# Fitting a nanobody to a YwqK family antitoxin

The nanobody covers a surface of strands and adjoining loops, mixing aromatic and charged side chains, on a YwqK family antitoxin from Ruminococcus albus.

Target: MKPSEIDVLSKEYVIEHGTEFHGEEICWGGDYGDLVCSSEGVPFTGLLFELYRNGNLAYYSYYEKGRQHGLSIRFHVSGNIESCGVFAGGFPVGKSYEWYDSGKLKLIRDHYKNDYHYKYTEYDENEDIVRQGEA

Starting binder: QVQLVESGGGLVQPGGSLRLSCAASGIISSHDHVGWYRQAPGKQRELVARSGIDDRTNYADSVKGRFTISRDNDKSTVYLQMNSLKPEDTAVYYCNIVGFPNFDTPGGSSWGQGTQVTVSS

The predicted pose of the binder on its target:
Amino acid sequence: MKPSEIDVLSKEYVIEHGTEFHGEEICWGGDYGDLVCSSEGVPFTGLLFELYRNGNLAYYSYYEKGRQHGLSIRFHVSGNIESCGVFAGGFPVGKSYEWYDSGKLKLIRDHYKNDYHYKYTEYDENEDIVRQGEA
Amino acid sequence: QVQLVESGGGLVQPGGSLRLSCAASGIISSHDHVGWYRQAPGKQRELVARSGIDDRTNYADSVKGRFTISRDNDKSTVYLQMNSLKPEDTAVYYCNIVGFPNFDTPGGSSWGQGTQVTVSS
């Protein structure tokens, strides 16, 4: 999968429609366990993001009732895409991808159980496979 | 689950210093928020210091200029340097990490068990 094949939201859209994370808005009770919550303790539903100091997006992720649900995208400091994948009910589903800042593929994870177990293939910047395995 | 263990607390006189450490069992990402909170008897747990993306820091007004948060992500460790300690700094200090899910580890928040800091003459 190439970075250009991903329908990436613009920074302007994410800032306008999303909620910026500051470290306090997403805690649940005193424990801050598995849920992202509003300052009122309500499980968060919506688009969450943060910015690097240079103003570029660091990531954005969709949440439903405090858990990641939908597309999750992370960016390099440059603004180029770093990773992309989908979550359902807080668990990764299907394949997830990572790219070097050059846009070359770095890693594919196959979440074949739709959870945090995966098979992976890792590439170098010459697009050659350097490792494969399971976790 | 990332497990957190705080250390470095103790008894000090007013004006003294302590350095708290928080060791995490897993890797701390540059995208994670790390923080120190404290709770005195009969009071709510309150933020002391937080460090987020790009070394952004936030301090409670009562500790600004006296406390410094730092982190060494490669060593999975968070620090709190506490200088010019006052009796009102007496509390149990907790380390906290708010991690975002990545594709190989669950996210969410983790807390340590706390370390006691007592400032008295």
């Amino acid at each position: 999968m190439k970075p250009s094949e991903i329908d990436v939201l613009s920074k302007e859209y994410v800032i306008e429609h999303g909620t910026e994370f500051h470290g306090e808005e997403i805690c649940w009770g005193g424990d801050y366990g598995d849920l992202v919550c509003s300052s009122e303790g309500v499980p968060f539903t919506g688009l969450l993001f943060e910015l690097y100091r240079n103003g570029n997006l660091a990531y954005y992720s969709y949440y439903e009732k405090g858990r990641q649900h939908g597309l999750s995208i992370r960016f390099h400091v440059s603004g180029n895409i770093e990773s992309c994948g989908v979550f359902a009910g807080g668990f990764p589903v299907g394949k997830s991808y990572e790219w070097y800042d050059s846009g070359k593929l770095k890693l594919i994870r196959d979440h074949y159980k739709n959870d945090y177990h995966y098979k992976y293939t890792e590439y170098d910047e010459n697009e050659d496979i350097v490792r494969q395995g399971e976790a | 689950q990332v497990q957190l263990v705080e250390s470095g607390g103790g008894l000090v006189q007013p004006g003294g210093s302590l350095r708290l450490s928080c060791a995490a069992s897993g890797i701390i990402s540059s995208h994670d928020h790390v923080g120190w909170y404290r709770q005195a008897p009969g009071k709510q747990r309150e933020l002391v210091a937080r460090s987020g993306i790009d070394d952004r820091t936030n301090y409670a007004d009562s500790v600004k200029g006296r406390f410094t948060i730092s982190r060494d992500n490669d060593k999975s460790t968070v620090y709190l340097q506490m200088n010019s300690l006052k009796p009102e700094d007496t509390a149990v200090y907790y380390c906290n990490i708010v991690g975002f899910p990545n594709f190989d580890t669950p996210g969410g928040s983790s807390w340590g068990q706390g370390t006691q800091v007592t400032v008295s003459s």

All structures and binding outcomes here come from computation, not measurement. Numbering is sequential along each chain, not an antibody scheme. Changed residues are the binder's, and their contact partners are the target's. Each trial modifies the current lead, initially the starting binder.

## Trial 1: His31 to Phe, Thr105 to Ile

Problem: In CDR1, His31 hydrogen-bonds to Tyr52 and touches Arg74. In CDR3, Thr105 grazes Tyr116. Do these changes give the target a stronger predicted partner?

Solution: No, an equivalent one, so neither is kept. Phe31 retains Arg74 but cannot hydrogen-bond to Tyr52, while Ile105's backbone bonds to Tyr116. Loss and gain may cancel.

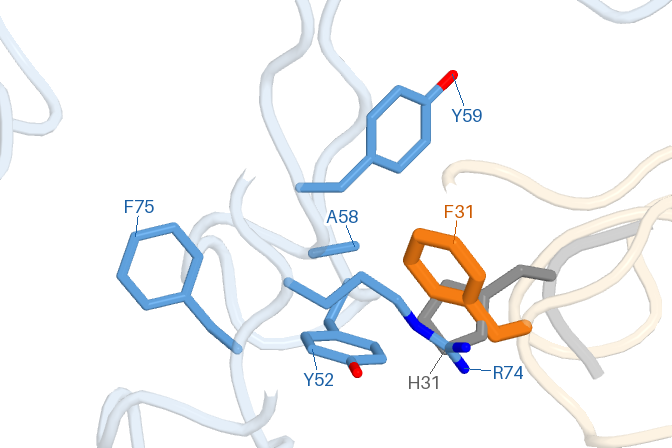
His31 to Phe near Tyr52 and Arg74, with the old side chain gray, the new orange and target residues blue. The close-ups each come from a single predicted structure, whose polar contacts are dashed; some don't hold up in repeat predictions, and the text doesn't count them.

## Trial 2: Gly108 to Pro

Problem: Gly108 in CDR3 brushes Gly33. Is proline likely to make the binder stickier?

Solution: No, predicted binding is about unchanged, and glycine stays. Proline meets Ile26 and Asp34, apparently to little benefit.

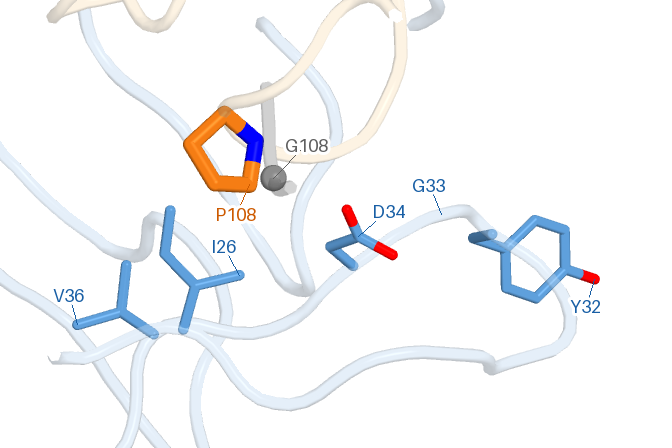
Gly108 to Pro near Ile26, Gly33 and Asp34.

## Trial 3: His31 to Tyr, Gly107 to Pro

Problem: His31 contacts Tyr52 and Arg74, while Gly107 in CDR3 skims Asp34. Would this variant be expected to bind less well?

Solution: No, it is predicted to bind better and becomes the current lead. Tyr31 hydrogen-bonds to Tyr52, Glu82 and Phe75's backbone, and lies against Ala58, Tyr59 and Arg74. Pro107 meets Trp28 and may stiffen the loop. Either change could be responsible.

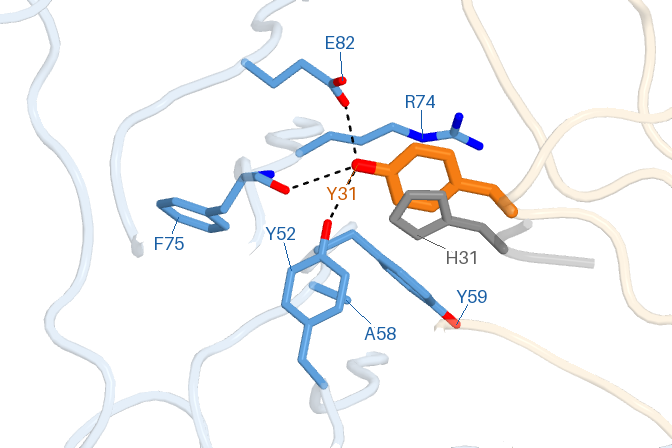
His31 to Tyr near Tyr52, Arg74 and Glu82.

## Trial 4: Ile53 to Leu

Problem: Ile53 in CDR2 nestles among Glu50, Tyr52, Ala58 and Tyr59. With leucine, does the modelled binder become less sticky?

Solution: Yes, less sticky in the prediction, so isoleucine stays. Leucine misses Tyr59. The two are equal in size, suggesting that branching shape matters here.

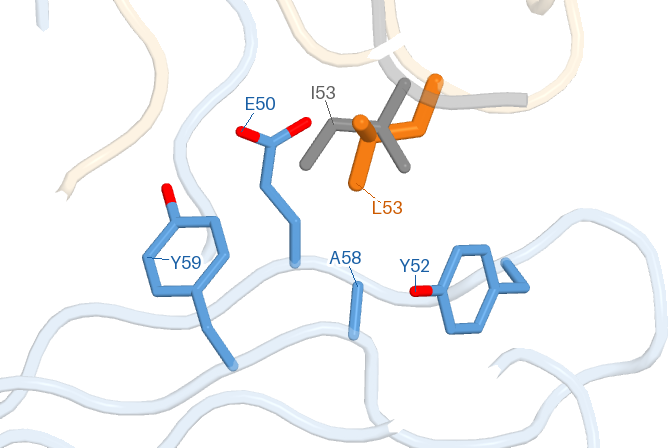
Ile53 to Leu near Glu50, Tyr52, Ala58 and Tyr59.

## Trial 5: Arg50 to Ile, Asn58 to Arg

Problem: In CDR2, Arg50 hydrogen-bonds to Gly23's backbone and Asn58 to Glu24. Is this variant a weaker or stronger predicted partner?

Solution: Apparently neither, and the current lead stands. Ile50 touches Gly23 and Glu24 without the hydrogen bond. Arg58 touches His22 and forms a salt bridge with Glu24, perhaps compensating.

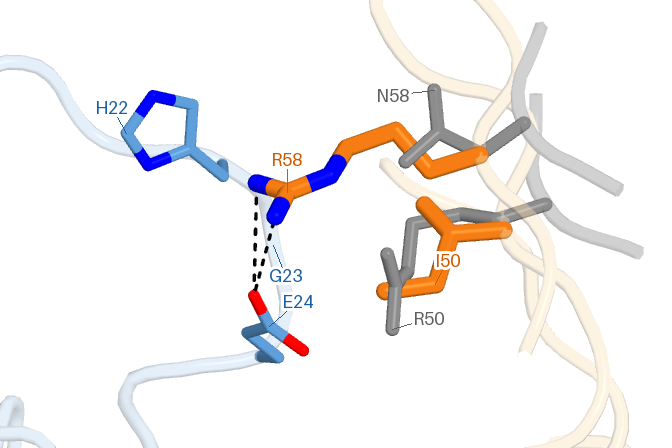
Arg50 to Ile and Asn58 to Arg near His22, Gly23 and Glu24.

## Trial 6: Tyr31 to Asp

Problem: Tyr31 hydrogen-bonds to Tyr52, Phe75 and Glu82. What is the verdict on aspartate?

Solution: Detrimental to predicted binding, so it is dropped. Asp31 makes no lasting contact, and its negative charge may sit poorly near Glu82.

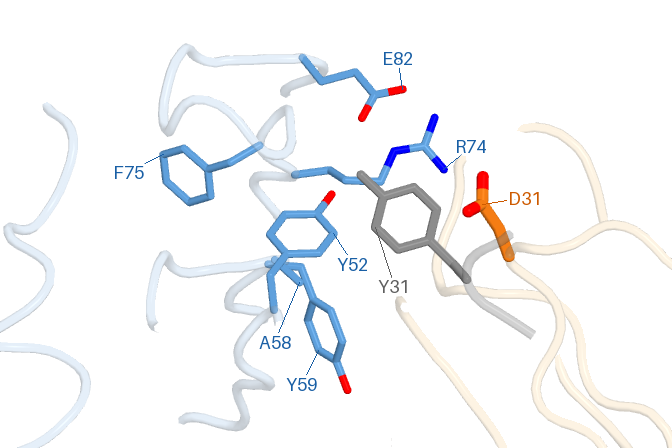
Tyr31 to Asp near Tyr52, Arg74 and Glu82.

## Trial 7: Tyr31 to Lys, His33 to Arg

Problem: Tyr31 spans Tyr52, Arg74 and Glu82. His33, also in CDR1, touches Phe21 and hydrogen-bonds to Glu50. Do two positive charges make a stronger predicted partner?

Solution: No, a weaker one, and both are discarded. Lys31 pairs with Glu82 and Arg33 with Glu50, but their predecessors' other contacts vanish. The salt bridges probably fail to repay that loss.

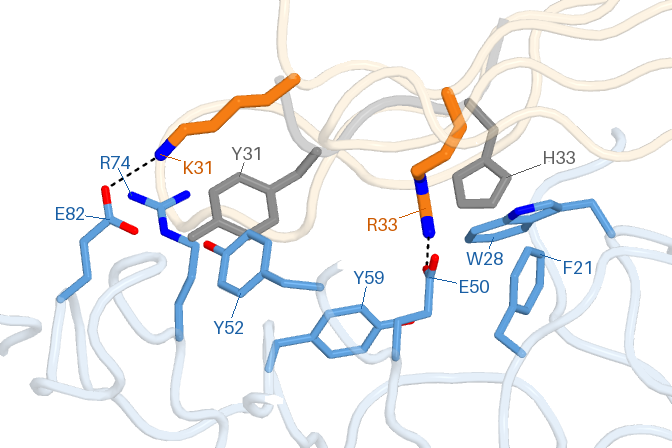
Tyr31 to Lys and His33 to Arg near Phe21, Glu50 and Glu82.

## Trial 8: Arg56 to Tyr

Problem: Arg56 in CDR2 hydrogen-bonds to Leu51's backbone and leans against Arg53. Is tyrosine likely to make the binder stickier?

Solution: No, it is predicted to be less sticky, so arginine stays. Tyr56 only grazes Arg53, and the lost backbone bond is a plausible cause.

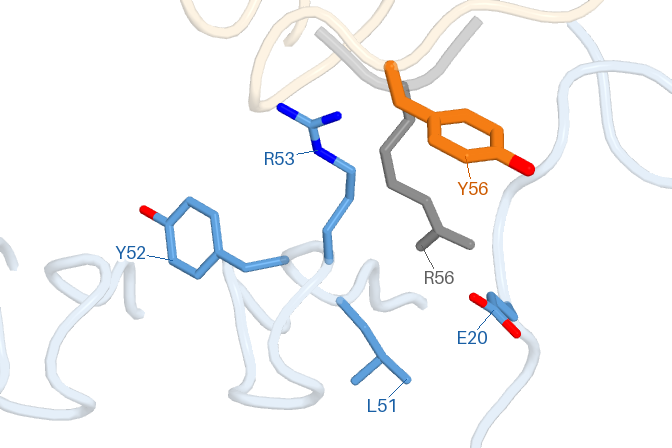
Arg56 to Tyr near Glu20, Leu51 and Arg53.

## Trial 9: Tyr31 to Leu

Problem: Besides hydrogen bonding, Tyr31 rests against Ala58, Tyr59 and Arg74. Would leucine be expected to bind less well?

Solution: No, about as well by prediction, and tyrosine stays. Leu31 holds no stable contact, the binder shifts, and its Ile27 reaches the target's Tyr120. The contacts hardly explain the tie, which suggests Tyr31's bonds are dispensable.

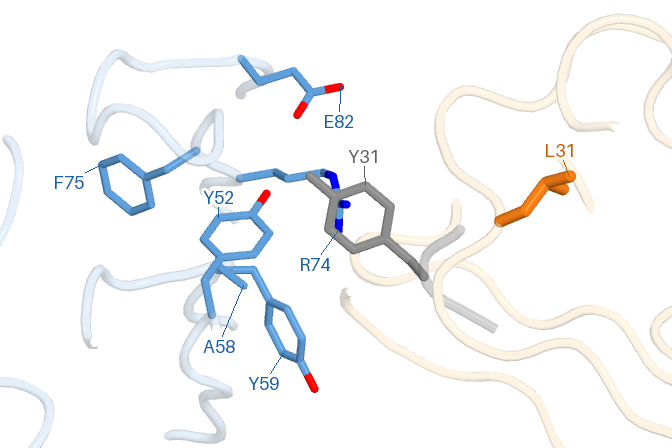
Tyr31 to Leu near Tyr52, Tyr59 and Arg74.

## Trial 10: Tyr31 to Ala, Phe103 to His

Problem: Tyr31 has contacts from Tyr52 to Glu82. Phe103 in CDR3 covers Cys84, Gly85, Phe87, Ser96 and Arg109. With both changed, does the modelled binder become less sticky?

Solution: Yes, predicted binding weakens, and neither is kept. The binder shifts, Ala31 retains only Arg74, and His103 only Phe87 and Arg109. Reduced coverage at either site could be the cause.

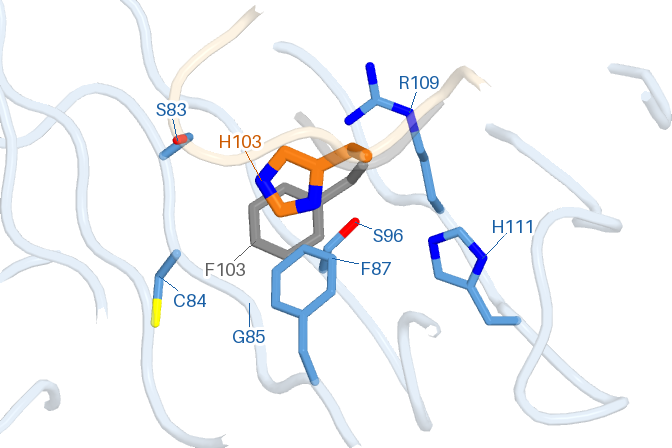
Phe103 to His near Gly85, Phe87 and Arg109.

## Trial 11: Asp54 to Tyr

Problem: Asp54 in CDR2 touches Tyr52 and makes backbone-mediated hydrogen bonds with Arg53. Is the tyrosine variant a weaker or stronger predicted partner?

Solution: Far weaker, it appears, so aspartate stays. Tyr54 touches Tyr52 and Val77 but abandons Arg53, as does the binder's Arg56. A small polar residue probably fits this loop much better.

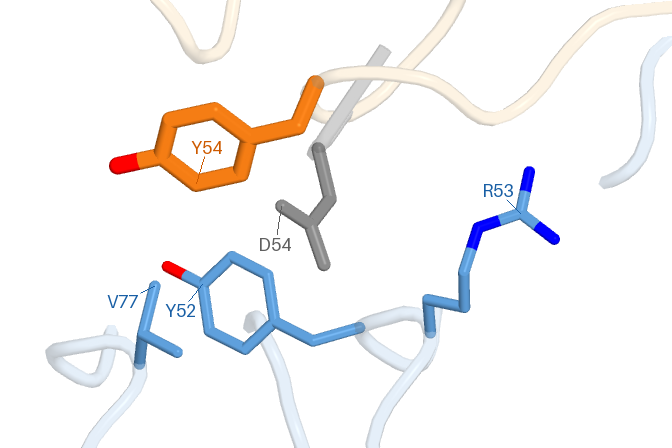
Asp54 to Tyr near Tyr52, Arg53 and Val77.

## Trial 12: Phe103 to Tyr, Ser109 to Gly

Problem: Phe103 covers the patch around Gly85 and Phe87, and Ser109 in CDR3 touches Trp28. What is the verdict on this pair?

Solution: Neutral in the prediction, so the current lead stands. The binder shifts and Gly109 loses contact. Tyr103 keeps most of the patch, hydrogen-bonds to Gly85's backbone and reaches His111, suggesting room for a hydroxyl.

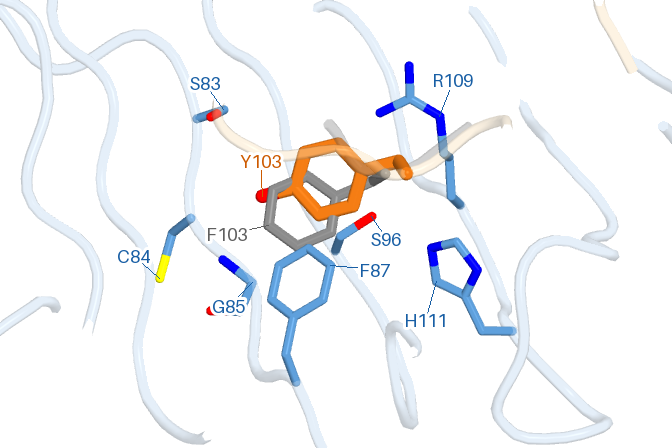
Phe103 to Tyr near Gly85, Phe87 and His111.

## Trial 13: Phe100 to Leu

Problem: Phe100 in CDR3 touches Phe21, Trp28 and Tyr59. Does leucine give the target a stronger predicted partner?

Solution: Yes, a stronger one, which becomes the current lead. Leu100 keeps Phe21 and Tyr59, while the binder's Val98 trades Trp28 for Phe21 and Ile26. The smaller side chain may let the loop settle more closely.

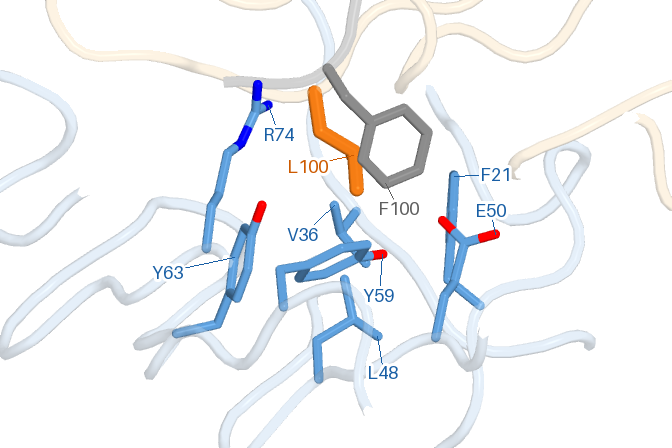
Phe100 to Leu near Phe21 and Tyr59.

## Trial 14: Leu100 to Glu, Phe103 to Leu

Problem: Leu100 contacts Phe21 and Tyr59, and Phe103 contacts Cys84, Gly85, Phe87 and Ser96. Are these changes likely to make the binder stickier?

Solution: No, it is predicted to be less sticky, so both are dropped. Glu100 gains a salt bridge with Arg74 but loses Phe21, and Leu103 keeps only Gly85 and Phe87. Lost hydrophobic contact at either position may be responsible.

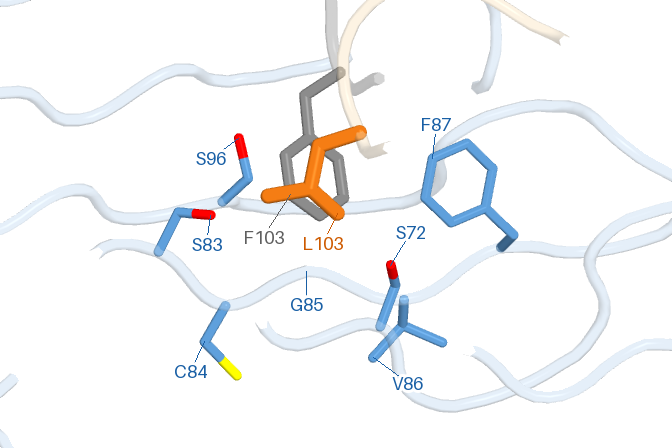
Phe103 to Leu near Cys84, Gly85, Phe87 and Ser96.

## Trial 15: Ile53 to His

Problem: Ile53 still sits among Glu50, Tyr52, Ala58 and Tyr59. Would histidine be expected to bind less well?

Solution: Yes, far less well by prediction, so isoleucine stays. His53 loses Glu50 and Tyr59. A flat polar ring seems to fit this site poorly.

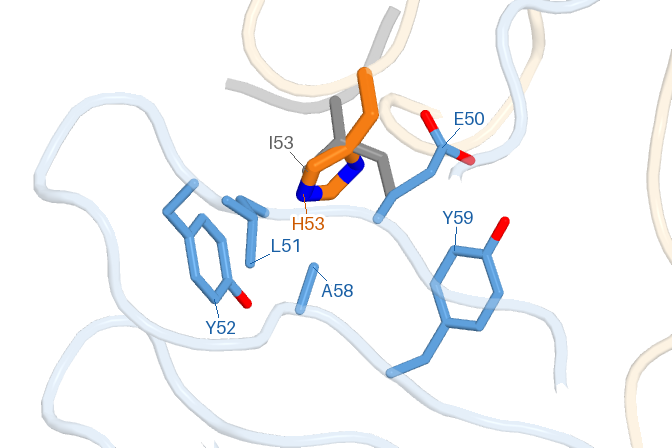
Ile53 to His near Glu50, Tyr52, Ala58 and Tyr59.

## The resulting design

The best design comes from trial 13 and carries His31 to Tyr, Phe100 to Leu and Gly107 to Pro. It is predicted to bind far better than the starting binder, with a confidently modelled interface.

Final binder: QVQLVESGGGLVQPGGSLRLSCAASGIISSYDHVGWYRQAPGKQRELVARSGIDDRTNYADSVKGRFTISRDNDKSTVYLQMNSLKPEDTAVYYCNIVGLPNFDTPPGSSWGQGTQVTVSS

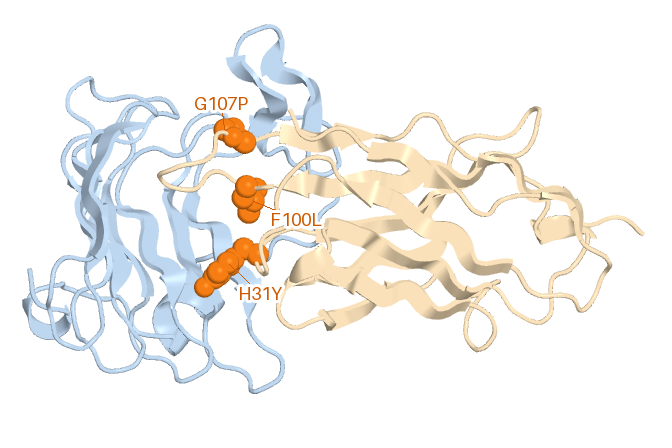
The final complex, with the target pale blue, the binder pale orange and side chains that differ from the start as orange spheres.

## What this target wants

In CDR2, the predictions favor isoleucine at binder position 53 against the target's Tyr52 and Tyr59, aspartate at 54 beside its Arg53, and arginine at 56 reaching its Leu51 backbone.

In CDR3, they favor leucine over phenylalanine at 100, facing the target's Phe21 and Tyr59. Phenylalanine or tyrosine at 103 appears to suit the target's Gly85 and Phe87 patch, although that position is only changed in pairs.

In CDR1, tyrosine or leucine serves at 31, with histidine retained at 33 against the target's Glu50. The predicted gain from Tyr31 comes together with Pro107, so they are best kept together.

The predictions disfavor aspartate at 31, leucine and especially histidine at 53, and tyrosine at 56 and especially 54. They also discourage giving up close-fitting contacts merely to add salt bridges.